A nanobody against a Deinococcus Excalibur domain protein

A tryptophan, presenting its broad ring from a strand, marked this site on the Excalibur calcium-binding domain-containing protein of Deinococcus. Around it lay a tyrosine, a proline-bearing loop and, farther along, several charged side chains. All structures and binding effects described here were inferred by computation, not observed in experiments.

Target sequence: MHRLIRPLLPLLLCGAAHATPAWVMPVTKLYPVPNQTSAPVRTLNARTALNLNRCYALWCDVQFGATRGWILRAAVNTTGDCRRLVPLGLKDLRRTEAAYHTSRDPNRNGVACEPMDRPLLGR

Starting nanobody sequence: QVQLVESGGGLVRTGGSLRLSCAASGSDLSNSVFKWYRQAPGLQREWIATIISSDLTFYASSVEGRFTGSRENEETVYLYLNNLEPEDTAVYYCEVELYATYGDYWGQGTQVTVSS

A model of the two together, with the target as the first chain:
């Protein structure tokens, strides 16, 4: 705070930590834990907007209104390219996943956003 | 692909404790999710815990407060079983979920037996 004082009020509003605008493509269940046998908190309509924190394996940690919960990764999409998606855990995306798009699969092998931090290149 | 080994099971008296271990080997376990299940004779396999990290763990109501999971690193998780009762007798299984393959990988299980 010493040198760069205040003009950051808009940044504080824009800098809501870890919130990434996202949506579900299909009708999707929201779970309190990342486990499909648990009772869902609610069902989200197709194309419902929510905030994405991060995905782990097949699960995404999300915020829907006041509710924090878990949805299957296959249902989630967001804006941006693989530079945005990979840090969110949206990598190695199959064609059946909501976040798959050919613009994210430049070598067209059916797997979008292969790990770009691997020395072997995937793509 | 991924190999899983559970260990730490055994025979213990009611009220006792055990530490189960699950060691996974293979490449690319970043962002993986570990789960623990158990299966008692004649019953369906029951989900009991999900471990993403030591700070991000989830439990079935049947074990919450008695069982605690932790993750030492990308390859190893523990399940601490406390205040064991005879109804906790089961084979305990570790599963790892990977986003890269969408595959579920299971170990062979470790037997926990709680005597009165």

Residues are numbered sequentially along each chain, without an antibody scheme. Each mutant carried one swap in the binder and was compared with the working design, the best up to that point.

The first mutant was Gly103Arg, at a CDR3 position with no lasting target contact. With this swap introduced, binding was predicted to stay about the same. The arginine found no partner either, which probably explained the indifference, and the glycine stayed.

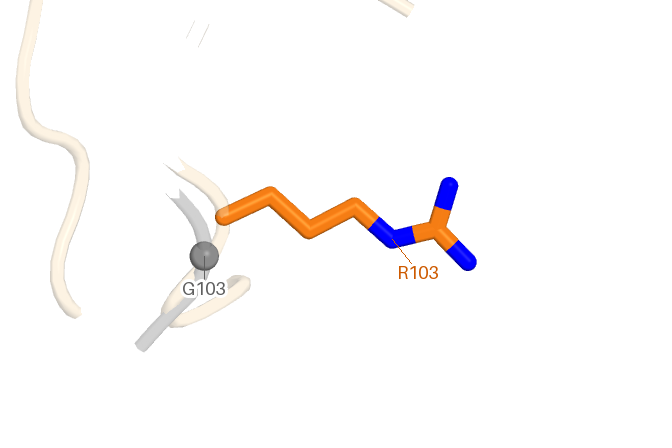
Gly103Arg, with no target residue near enough to draw; close-ups show the old side chain in gray, the new in orange and target residues in blue. Dashes in these pictures mark polar contacts in a single prediction; only those that persist from model to model count as bonds in the text.

Phe58Glu replaced a CDR2 ring that rested against the target's Val33, Pro34 and Trp70. The change hurt predicted binding badly, and no reliable binding arrangement emerged. A carboxylate is costly to bury and was presumably a poor match for three nonpolar neighbors.

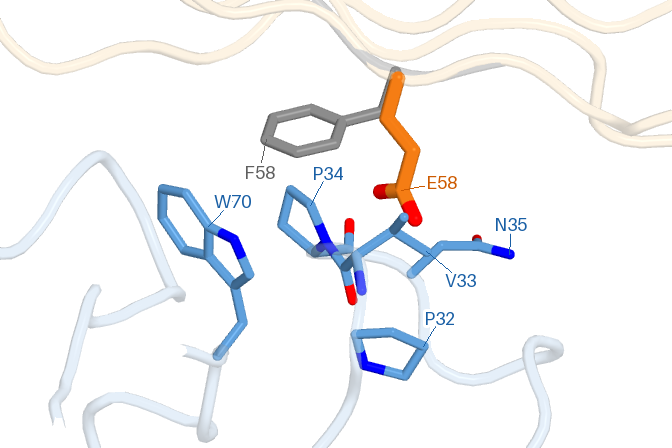
Phe58Glu, laid onto the earlier pose, near the target's Val33, Pro34, Asn35 and Trp70.

Glu97Tyr altered a CDR3 residue that only grazed the target's Ala57 and Trp59. This variant was expected to bind far more weakly than the working design. It could not be placed confidently, and such light original contacts did little to explain the loss.

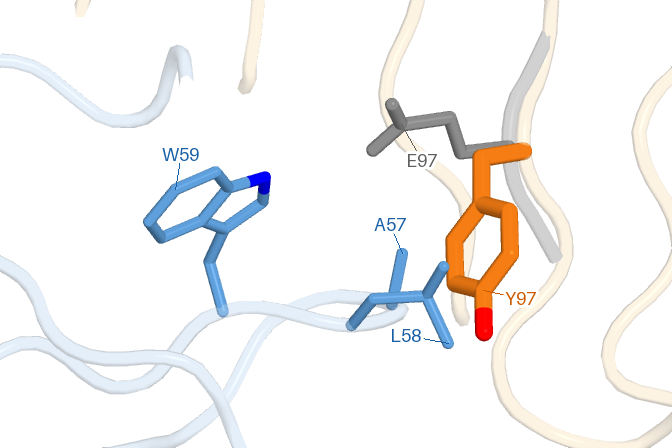
Glu97Tyr, laid onto the earlier pose, beside the target's Ala57, Leu58 and Trp59.

Phe58His put a different ring against the target's Val33, Pro34 and Trp70. Predicted affinity was diminished, and the pose became uncertain. Histidine is smaller and more polar than phenylalanine, so it likely covered this greasy surface less well.

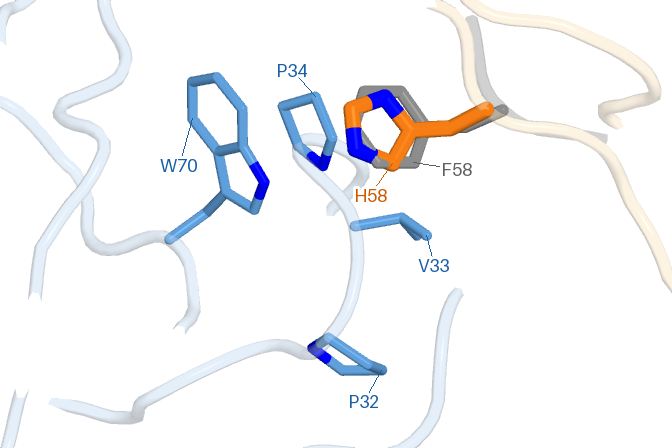
Phe58His with the target's Val33, Pro34 and Trp70.

Glu97Asp shortened the side chain that brushed the target's Ala57 and Trp59. Once it was made, the binder was expected to grip more loosely, and no dependable pose was found. Since aspartate kept the charge and tyrosine had also lost ground, glutamate's particular reach and shape may have mattered.

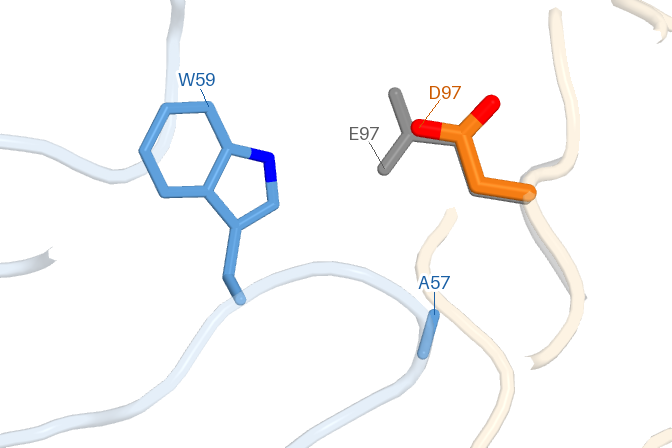
Glu97Asp beside the target's Ala57 and Trp59.

Tyr99Ser removed a CDR3 ring that lay against the target's Ala57, Arg73 and Lys91. It made predicted binding much stronger, and this mutant became the working design. Residue 99 still touched Lys91 and now made a backbone hydrogen bond with Arg73 and another hydrogen bond to the target's Asp92. A small hydroxyl group apparently suited this charged spot better than a bulky ring.

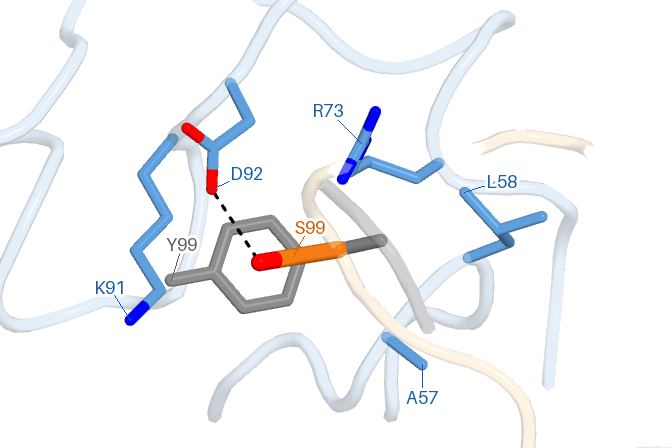
Tyr99Ser among the target's Ala57, Arg73, Lys91 and Asp92.

Thr101Pro changed a CDR3 residue in faint contact with the target's Leu58 and Arg94. With proline introduced, binding was predicted to weaken. The proline made no stable contact, and despite new hydrogen bonds elsewhere, the binder's Ser99 lost its links to the target's Arg73 and Lys91. Proline restricts the backbone and lacks an amide hydrogen, so it may have reshaped the loop.

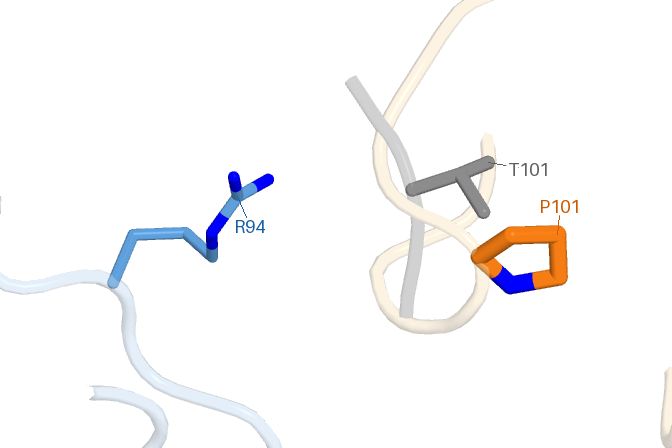
Thr101Pro next to the target's Arg94.

Asn31Asp added a charge in CDR1, where asparagine hydrogen-bonded to the target's Arg54 and to the backbone of Cys55 and Ala57. The change was about neutral for predicted binding and was not kept. Aspartate held the backbone bond to Ala57 and formed salt bridges with the target's Arg54 and Lys91, but lost the Cys55 bond. Gains and losses may simply have balanced.

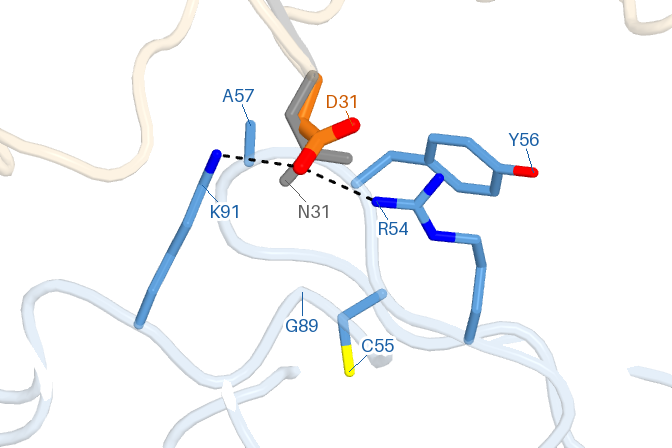
Asn31Asp with the target's Arg54, Cys55, Ala57 and Lys91.

Ser99Asn enlarged the residue that engaged the target's Arg73, Lys91 and Asp92. The variant was expected to show weaker binding than the working design. The Arg73 and Lys91 contacts survived, but the hydrogen bond to Asp92 vanished, as did the packing of the binder's Ala100 against that residue. Polarity alone seemed insufficient without serine's compact geometry.

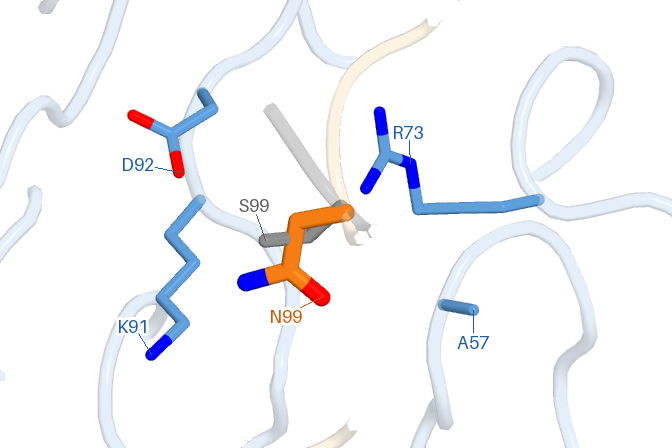
Ser99Asn among the target's Arg73, Lys91 and Asp92.

Phe58Ser put a small polar group where the ring met the target's Val33, Pro34 and Trp70. Predicted affinity fell sharply, with no trustworthy pose. Serine probably left most of that nonpolar surface uncovered.

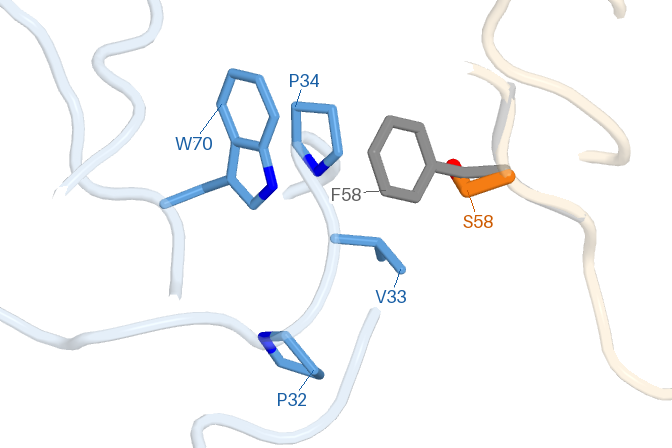
Phe58Ser, laid onto the earlier pose, near the target's Val33, Pro34 and Trp70.

Ile52Phe enlarged a CDR2 side chain nestled against the target's Tyr56 and Trp70. Once it was made, the modelled grip was far looser. The ring kept both partners and reached the target's Pro34, but the binder's Asn31 and Lys35 lost hydrogen bonds to the target backbone, and its Leu56 left Trp70. The extra bulk seemed to pry neighboring contacts apart.

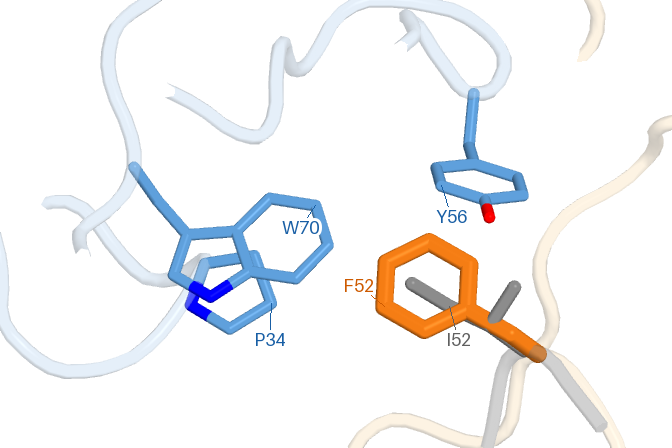
Ile52Phe against the target's Pro34, Tyr56 and Trp70.

Leu56Thr changed another CDR2 residue lying on the target's Tyr56 and Trp70. It made predicted binding much weaker and left the pose unresolved. Threonine, shorter and partly polar, likely could not cover the two rings as leucine had.

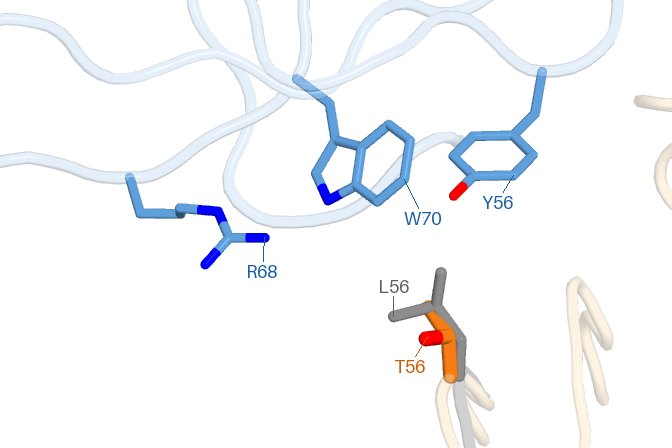
Leu56Thr near the target's Tyr56, Arg68 and Trp70.

Asp104Ser removed a CDR3 charge that had no persistent target contact. With this swap introduced, binding was predicted to improve, and the mutant became the working design. Ser104 had no steady partner either. However, the binder's Ser99 exchanged its backbone bond with the target's Arg73 for a side-chain one and gained a bond to the backbone of Lys91. The benefit was presumably indirect, through the way the loop settled.

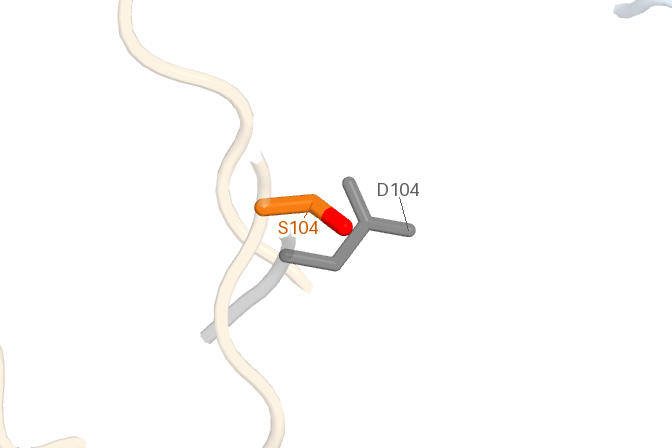
Asp104Ser, with no target residue close enough to draw.

Ile52Tyr replaced the isoleucine on the target's Tyr56 and Trp70 with a hydroxyl-bearing ring. The change hurt predicted binding severely, and no convincing pose appeared. Together with the phenylalanine result, this suggested too little room for an aromatic side chain.

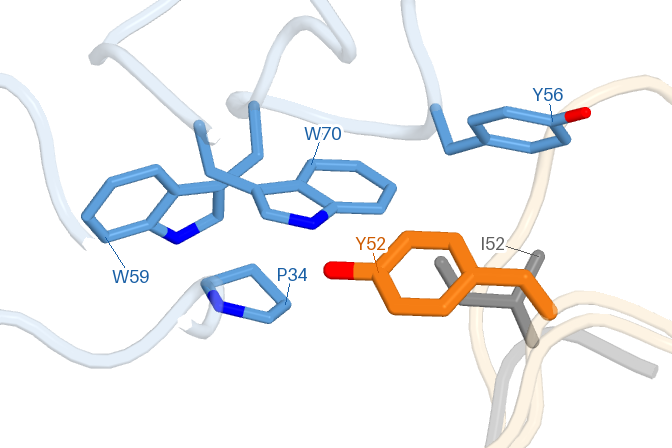
Ile52Tyr among the target's Pro34, Tyr56, Trp59 and Trp70.

Ser32Ile enlarged a CDR1 residue that just skimmed the target's Ala57. The variant was expected to bind far more weakly than the working design. Isoleucine made no lasting contact, while the binder's Asn31 lost its backbone bond to Ala57 and its Ser99 lost the bond to the target's Lys91. The branched side chain may have displaced CDR1.

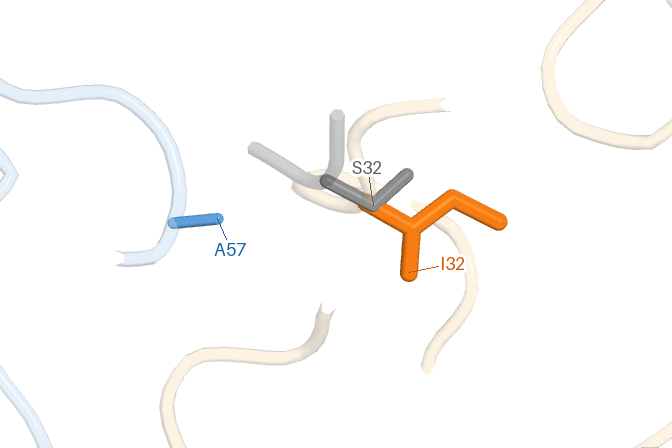
Ser32Ile beside the target's Ala57.

Asn31Asp was then tried with Ser104 in place. Here the asparagine bonded to the backbone of the target's Cys55 and Ala57 and leaned on Tyr56 and Lys91. Predicted affinity improved, and the swap entered the working design. Aspartate again bridged the target's Arg54 and Lys91, and the binder's Asp28 gained contact with the target's Pro119. In this background the asparagine had lacked its Arg54 bond, so the salt bridges perhaps added more than before. A neutral swap could thus be worth retesting after another change.

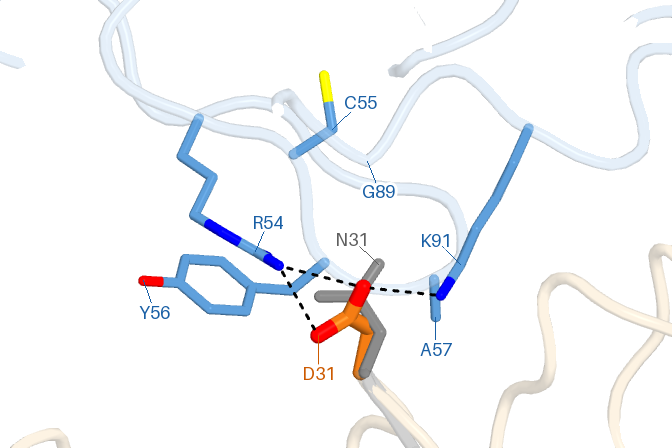
Asn31Asp in the Ser104 background, with the target's Arg54, Tyr56, Ala57 and Lys91.

Ser99Phe put a ring where serine hydrogen-bonded to the target's Arg73, Asp92 and Lys91 backbone. Once it was made, the binder was expected to hold on much more loosely. Phenylalanine touched all three, plus Ala57, but made none of those bonds. In CDR1, Asp28 lost the target's Arg118 and Pro119, and Ser30 lost Lys91. As with tyrosine, bulk appeared a poor substitute for close hydrogen bonding.

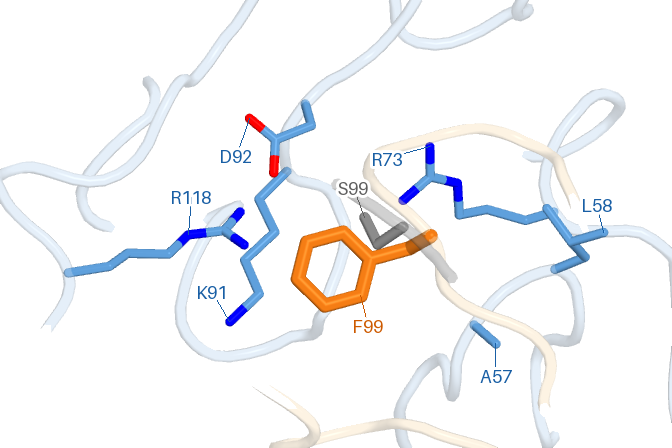
Ser99Phe among the target's Arg73, Lys91, Asp92 and Arg118.

Phe58Leu offered an aliphatic side chain in place of the ring on the target's Val33, Pro34 and Trp70. It made predicted binding far weaker. Leucine retained only Val33, and the binder's Leu56 slipped off the target's Tyr56. Considering all four replacements, the position seemed to need a ring both broad and nonpolar.

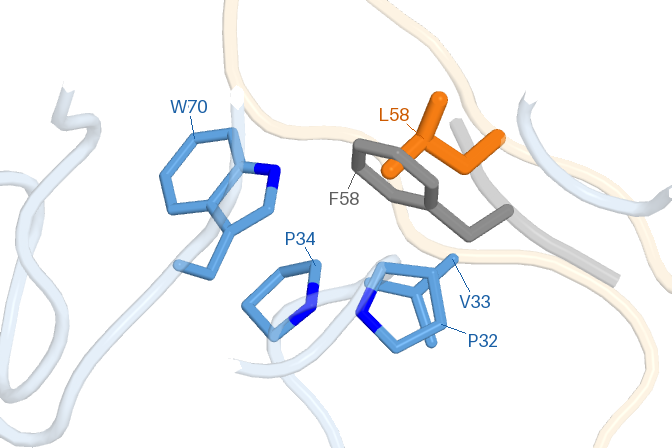
Phe58Leu near the target's Val33, Pro34 and Trp70.

The best design overall was Asn31Asp+Tyr99Ser+Asp104Ser. It had a confidently modelled interface and was predicted to bind far better than the starting nanobody.

Final sequence: QVQLVESGGGLVRTGGSLRLSCAASGSDLSDSVFKWYRQAPGLQREWIATIISSDLTFYASSVEGRFTGSRENEETVYLYLNNLEPEDTAVYYCEVELSATYGSYWGQGTQVTVSS

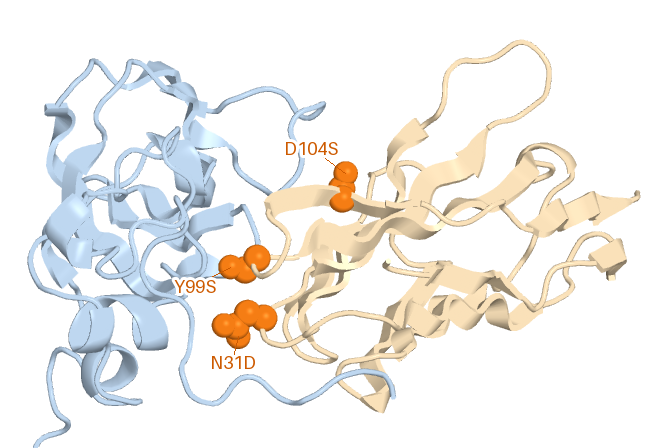
The final complex, with the target pale blue, the binder pale orange and the side chains that differ from the start as orange spheres.

On the target's nonpolar patch of Val33, Pro34, Tyr56 and Trp70, the predictions favored a closely fitted CDR2: phenylalanine at binder position 58, isoleucine at 52 and leucine at 56. They disfavored smaller or polar residues at 56 and 58, and rings at 52.

On the charged side, they favored serine at binder position 99, bonding to the target's Arg73, Lys91 and Asp92, with rings and asparagine best avoided. They also favored serine at 104 and, in its company, aspartate at 31 to pair with the target's Arg54 and Lys91. Even lightly contacting binder positions appeared selective, preferring Ser32 to isoleucine, Glu97 to tyrosine or aspartate, and Thr101 to proline.